Student: The target is thioredoxin-dependent peroxiredoxin from Ignavibacterium: MKVGDIAPDFTILNQQGEEFNLYKNLNRNVLLIFYPKDNTLVCSNQLRDYQLNIEKFNQLDVQLVAINIADKETHKNFCDNIDINFPVLSDVDKKVSEQYSALNLFGQNKRMIVLIGKDKKIKLIRKMFSITYITSDELVKEIISLPLN

The starting minibinder is: NSLTPEERAILILDLMEIRAEYASALASGDPESADENDPEEMEAEADALLSPAQRRALAPLFEEHRRLYRAVQRLKAQQ

The predicted pose of the binder on its target:
């Protein structure tokens, strides 16, 4: 999977048990945030940073959507604990993570960001070591440099 | 910039997982089964996280990844 490819469509549940379909949400650009595990320090800091700066993403017409393989109850507890209001999706059968090459050989999620344009094309892929994350400020700067429309 | 011992251990596990992915791709003859992990991008990110002493200590892991990456790219070119 590379920049310029058509992003695979999917439908899976968010932390409230509601369906999220990717293509139906591409009235905005979508930032898919694959992350390893709920309730870890690095994941909590990443998603809290993005939530605190969500208006910067809204100004770029970018919807934040996080994904990993944990179930919806685990995600709901995590989101409640750190006050996350954007969708956090439960890929319990790992199909979406496999389509996006977001699993390691042990079947756990990588830390990876995929920006999907309104035209369904992948605009950005950022892979990160699991001990760090790209900050909202750095990510916004990178997105501003992209030809999104 | 430097990592705690715990953070360094986690980074080493990340590198070992990437190595296992590339070794598996070579053993199976399926270069597309290994994700794109550009050594220059990985090393640039590591340089931002590591002290110079830590970078030198981990250099063999980054050199091994660069070697495996080249081998997977050669296999792609043959197909």
């Amino acid at each position: 999977m590379k920049v310029g490819d058509i992003a695979p469509d999917f439908t899976i549940l968010n932390q409230q048990g509601e369906e999220f379909n990717l293509y139906k949400n591409l009235n905005r650009n979508v930032l898919l945030i694959f992350y390893p595990k709920d309730n870890t320090l690095v994941c909590s800091n990443q998603l809290r940073d993005y939530q605190l700066n969500i208006e910067k993403f809204n100004q770029l017409d970018v919807q934040l959507v996080a994904i990993n393989i944990a179930d919806k109850e685990t995600h709901k507890n995590f989101c409640d604990n750190i006050d996350i209001n954007f969708p956090v999706l439960s890929d319990v059968d790992k199909k979406v993570s496999e389509q996006y090459s977001a699993l390691n050989l042990f079947g756990q999620n990588k830390r990876m960001i995929v920006l999907i344009g309104k035209d369904k094309k992948i605009k950005l892929i950022r892979k990160m070591f699991s001990i760090t994350y790209i900050t909202s400020d750095e990510l916004v700067k990178e997105i501003i440099s992209l030809p999104l429309n | 910039n430097s990592l705690t011992p715990e953070e360094r251990a986690i980074l080493i596990l990340d590198l070992m997982e990437i190595r296992a992915e590339y070794a598996s791709a070579l053993a199976s003859g399926d270069p597309e089964s290994a994700d794109e992990n550009d050594p220059e991008e990985m090393e640039a990110e590591a340089d931002a996280l590591l002290s110079p002493a830590q970078r030198r200590a981990l250099a063999p892991l980054f050199e091994e990844h660069r070697r495996l990456y080249r081998a997977v790219q050669r296999l792609k070119a043959q197909q």

Every structure and binding effect discussed here is predicted by computation, not measured.

What do the binder mutations L3F, D14A and E17K do together?

Tutor: Predicted binding is essentially unchanged, so the starting design remains our baseline for comparison. In helix 1, Asp14 and Glu17 hydrogen-bond to the target's Ser130 and Asn104, respectively. Both links disappear: Ala14 rests on target Ile131, and Lys17 finds no lasting partner. Loop residue 3 moves from Ile131 to Phe129. The binder sits differently, which may compensate.

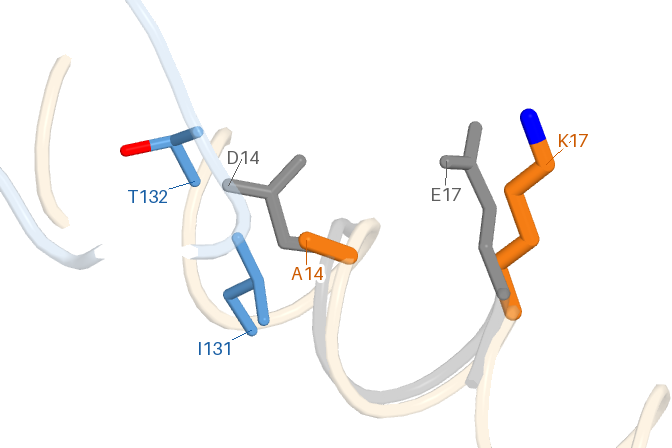
D14A and E17K near target Ile131 and Thr132, with the old binder overlaid on the new pose (old side chains gray, new orange, target residues blue). These views use one predicted model apiece and draw its polar contacts as dashes; the discussion ignores those that don't recur across predictions.

Student: What about E7V, in helix 1?

Tutor: It is expected to hurt. Glu7 only grazes target Ile131, and the mutant has no reliable pose, so contacts offer little explanation. Valine's poor fit in helices may matter.

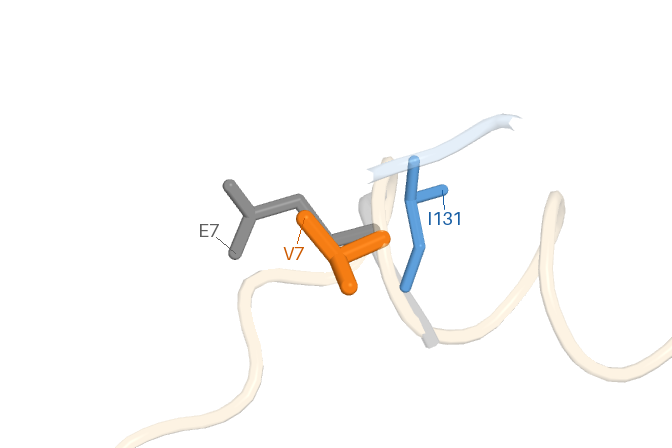
E7V overlaid on the earlier pose, beside target Ile131.

Student: And E36N with M42K?

Tutor: Predicted binding is improved, making this the baseline. Loop residue 36 loses its backbone hydrogen bond to target Lys127. In helix 2, Lys42 lies against target Phe129 as methionine did, and adds a hydrogen bond to Lys127's backbone. A long, greasy stem with a polar tip plausibly suits this spot, though the mutations aren't tested separately.

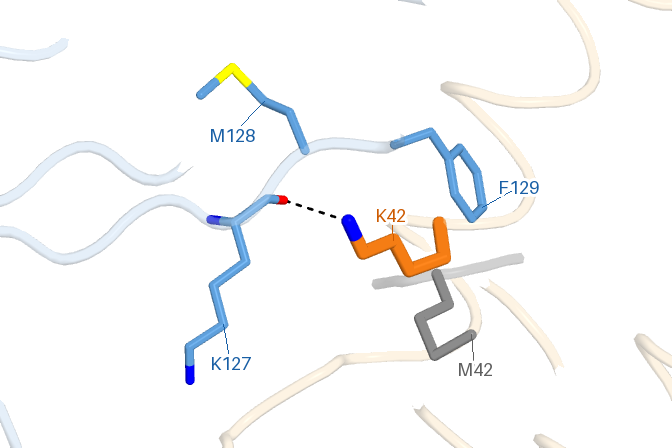
M42K with target Lys127, Met128 and Phe129.

Student: How do L11W, D14N and A46L fare?

Tutor: They are predicted to be severely damaging, and no dependable pose emerges. Binder Leu11 and Asp14 lie against target Phe129, Ala46 brushes it, and Asp14 also bonds to Ser130. Larger side chains might crowd Phe129, but no single mutation can be blamed.

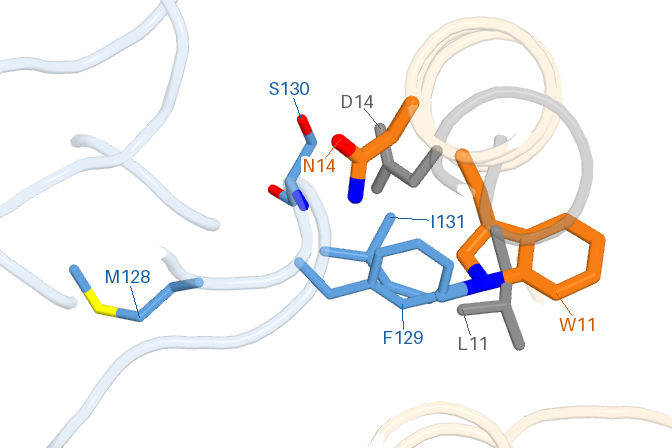
D14N and L11W around target Phe129, Ser130 and Ile131.

Student: What happens with E21K?

Tutor: This charge reversal is predicted to be tolerated, with no real gain, so Glu21 stays. Neither side chain makes a lasting target contact from this helix 1 position, which probably explains the indifference.

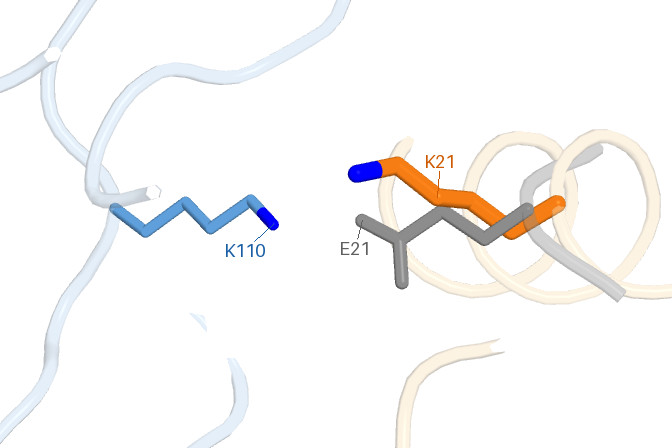
E21K near target Lys110.

Student: And E45W, in helix 2?

Tutor: It is expected to help and joins the baseline. Glu45 touches target Phe129 and Thr132 and hydrogen-bonds to Phe129's backbone. Tryptophan gives up that bond but also reaches Lys127, Met128 and Ile134, so its broad ring may bury more surface. Binder Glu32 now meets target Lys2, too.

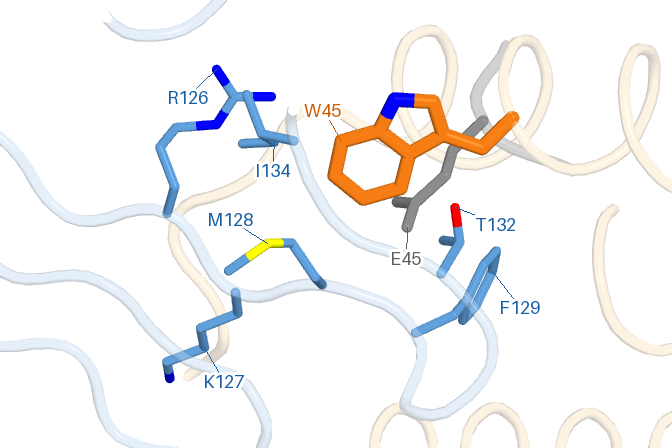
E45W among target Lys127, Met128, Phe129, Thr132 and Ile134.

Student: What about I10V, D14N and E32Y?

Tutor: Predicted binding is sharply reduced. These positions contact the target's Ile131, Phe129 with Ser130, and Lys2, respectively. The mutant cannot be placed with confidence, so which contact gives way is unknown.

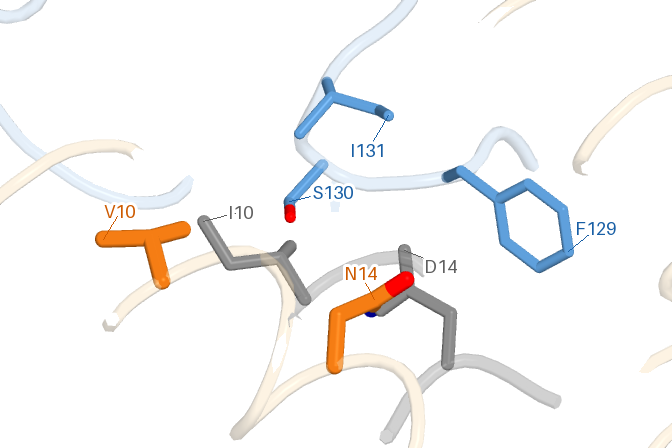
D14N and I10V near target Phe129, Ser130 and Ile131.

Student: And L11I, E32D and K42Y?

Tutor: Expect them to hurt badly; the pose is again uncertain. Binder Leu11 and Lys42 both touch target Phe129, while Glu32 touches Lys2. Reshaping the side chains around Phe129, or losing Lys42's bond to the Lys127 backbone, could be responsible.

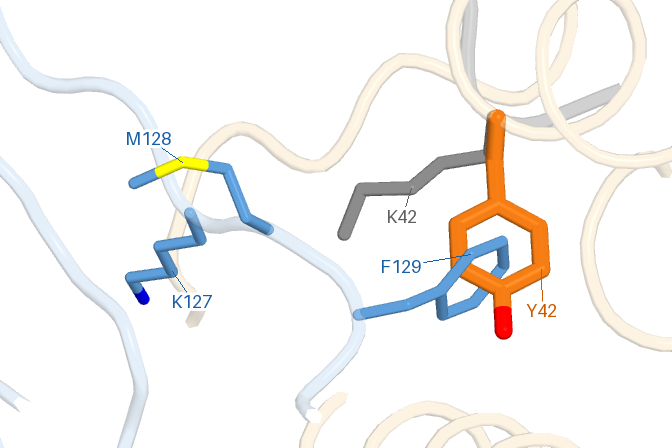
K42Y overlaid on the earlier pose, beside target Lys127, Met128 and Phe129.

Student: What does E17D do?

Tutor: It is predicted to be advantageous, and we keep it. By now Glu17 touches target Asn104, Leu105 and Lys110, with a salt bridge to the last. Aspartate keeps the Asn104 contact and a hydrogen bond to Leu105's backbone, but drops the bridge here. The shorter acid may let helix 1 settle better, since binder Leu13 gains contact with target Phe106.

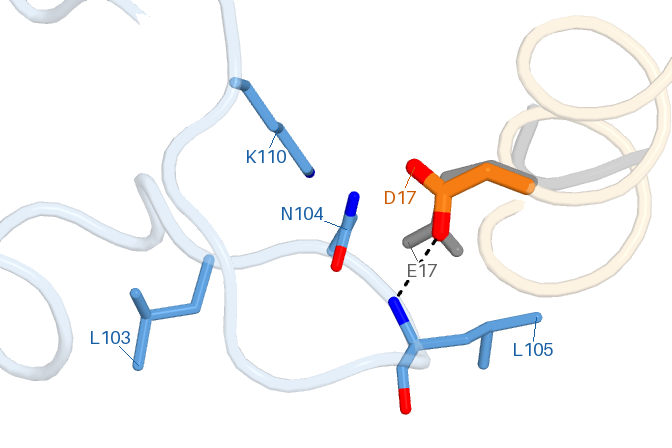
E17D with target Asn104, Leu105 and Lys110.

Student: How about E32D, W45E and H65Q?

Tutor: Together they improve predicted binding and form the new baseline. Asp32 still touches target Lys2, and Gln65 in helix 3 just reaches Phe129. The restored Glu45 keeps Thr132 but loses tryptophan's wider coverage and sits near the like-charged target Glu138. Elsewhere, binder Leu11 gains Ile131 and Ile18 gains Phe129, while Asn36 and Lys42 lose links to Lys127. These mixed changes don't clearly explain the gain.

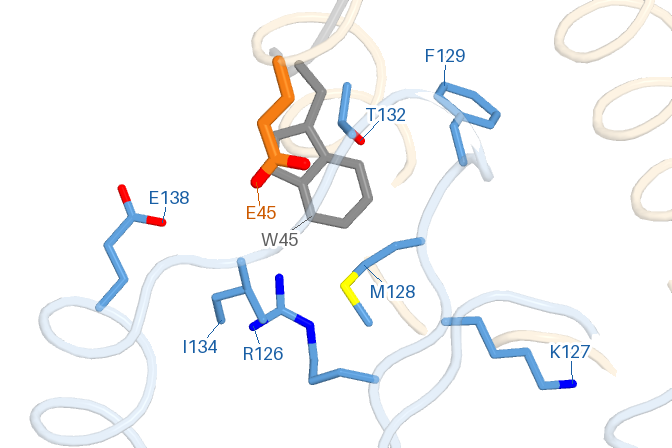
W45E near target Met128, Phe129, Thr132 and Glu138.

Student: And A23L, D30N and S33K?

Tutor: This set is expected to help and is carried forward. None of these positions, in helix 1 and the following loop, holds a target contact before or after. The effect is presumably indirect: binder Asp35 gains a hydrogen bond to target Met1's backbone and a salt bridge to Lys2, although the new Leu11 and Ile18 contacts fade.

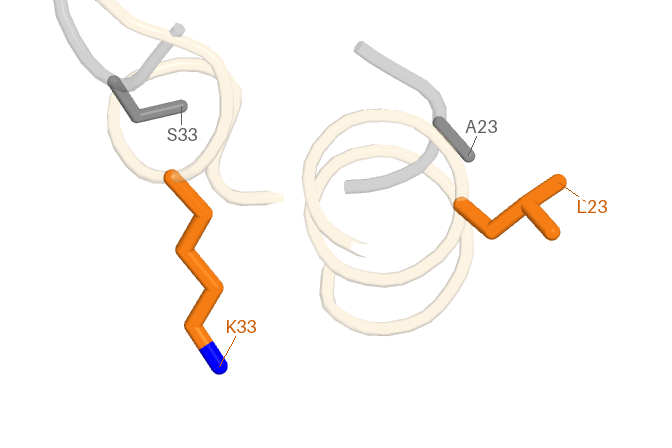
A23L and S33K, with no target residue close enough to draw.

Student: What about D14P?

Tutor: Predicted binding falls steeply, leaving no trustworthy pose. Proline cannot reproduce Asp14's hydrogen bonds to target Ser130's side chain and backbone. Since alanine was tolerated in an earlier combination, proline's tendency to break helices is probably part of the problem.

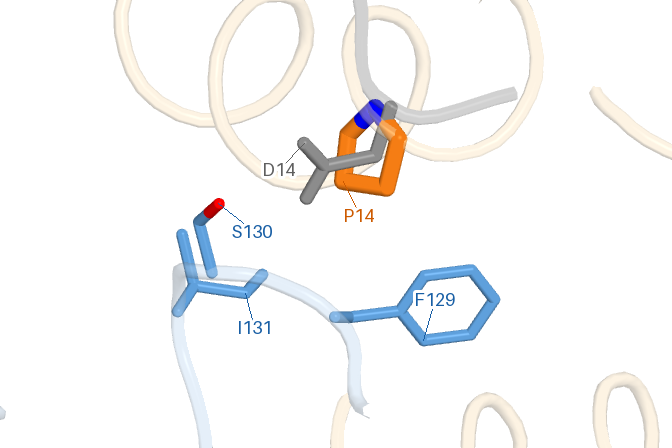
D14P overlaid on the earlier pose, near target Phe129, Ser130 and Ile131.

Student: And L15V with D35A?

Tutor: The pair is predicted to be damaging. Val15 still touches target Phe129, though with a smaller side chain than leucine. Ala35 retains its backbone bond to target Lys127 but loses Met1 and Lys2. Either mutation could be responsible.

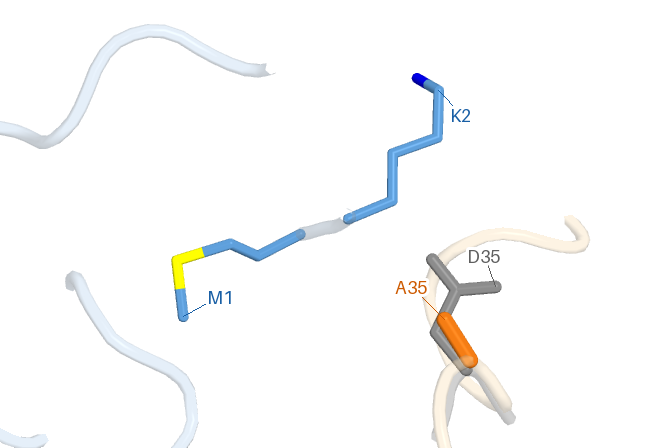
D35A beside target Met1 and Lys2.

Student: What does D35N do alone?

Tutor: It leaves predicted binding about the same, and Asp35 stays. Asparagine loses the salt bridge to target Lys2 but preserves the hydrogen bonds to Met1 and Lys127. That suggests charge is dispensable here when those bonds survive.

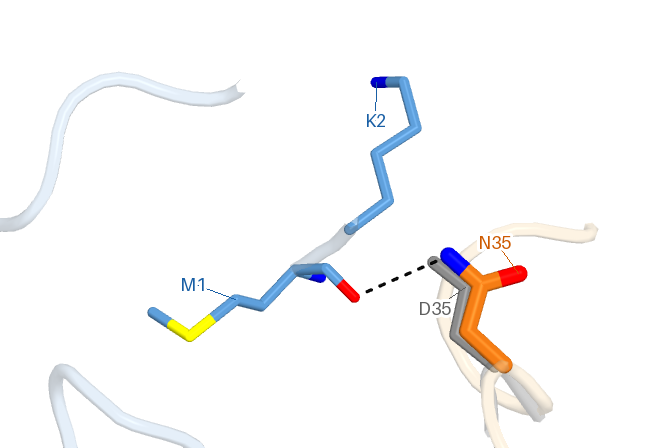
D35N beside target Met1 and Lys2.

Student: And D14N, E21D and D35N together?

Tutor: They are expected to hurt greatly. Yet Asn14 keeps its bonds to target Ser130, and Asp21 keeps the salt bridges that Glu21 now makes with Lys110 and Lys127. Asn35 loses Lys2 again, and binder Glu45 slips off Met128 and Thr132. The contacts hardly account for so large a drop. With D35N tolerated alone, suspicion falls on the other mutations. Every mutant containing D14N has fared poorly, but it never appears alone.

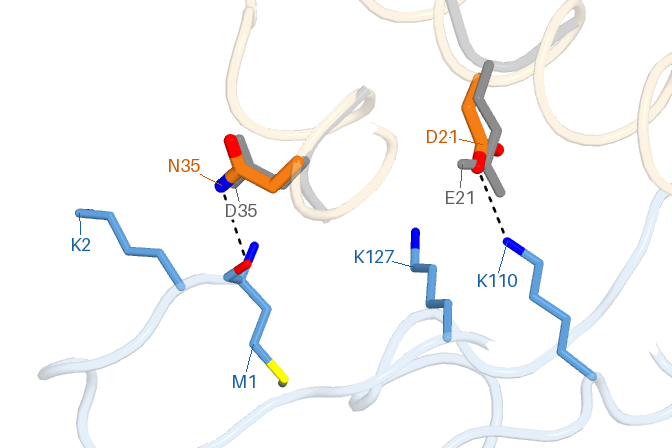
D35N and E21D with target Met1, Lys2, Lys110 and Lys127.

Student: What about E21R?

Tutor: Predicted binding is greatly reduced. Arginine hydrogen-bonds to target Leu103's backbone, but replaces Glu21's salt bridges with a positive charge beside Lys110. Binder Asp35 also leaves Met1 and Lys2, pairing with Lys127 instead. Lysine was probably tolerated earlier because position 21 was not yet engaged.

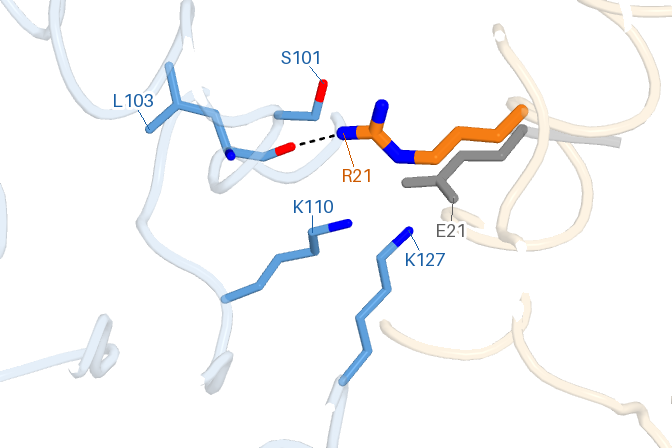
E21R near target Leu103, Lys110 and Lys127.

Student: And K42E?

Tutor: This reversal is predicted to be highly damaging. Glutamate still touches target Phe129, but cannot donate lysine's hydrogen bond to the Lys127 backbone. Binder Asn37 bonds there instead, and Asp35 loses Met1 and Lys2, suggesting that the loop rearranges unfavorably.

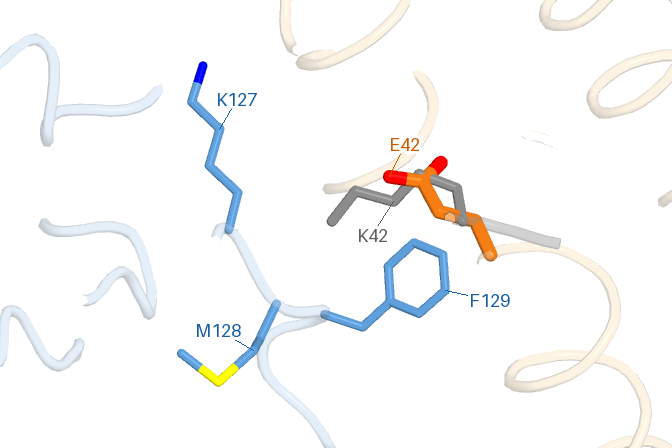
K42E with target Lys127, Met128 and Phe129.

Student: Which design comes out best?

Tutor: The baseline reached with A23L, D30N and S33K, which also carries E17D, E32D, E36N, M42K and H65Q. Its interface is confidently modelled, and its predicted binding is far better than the starting design's.

Its sequence is: NSLTPEERAILILDLMDIRAEYLSALASGNPDKADNNDPEEKEAEADALLSPAQRRALAPLFEEQRRLYRAVQRLKAQQ

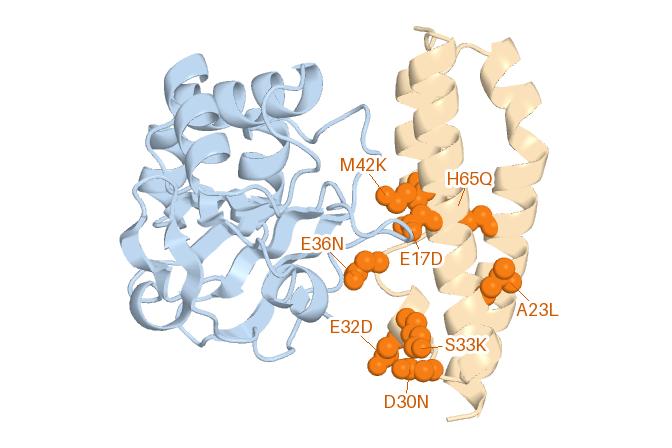
The final complex, with the target pale blue, the binder pale orange and side chains that differ from the start as orange spheres.

Student: So what does this target want from a binder?

Tutor: The predictions favor hydrophobic cover for the target's Phe129 and Ile131, supplied by binder Leu3, Ile10, Leu11, Leu15 and Leu49. They favor Asp14 for bonding to Ser130, a short acid at 17 beside Asn104 and Leu105, and Glu21 facing Lys110 and Lys127. Position 42 appears to suit lysine, which lies along Phe129 and bonds to Lys127's backbone. Position 35 accepts aspartate or asparagine to reach Met1, and 45 takes glutamate or tryptophan, depending on context.

They disfavor valine at 7, proline at 14, arginine at an engaged position 21 and glutamate at 42. Asparagine at 14 and reshaped side chains around Phe129 also look risky, though that evidence comes only from combined mutations.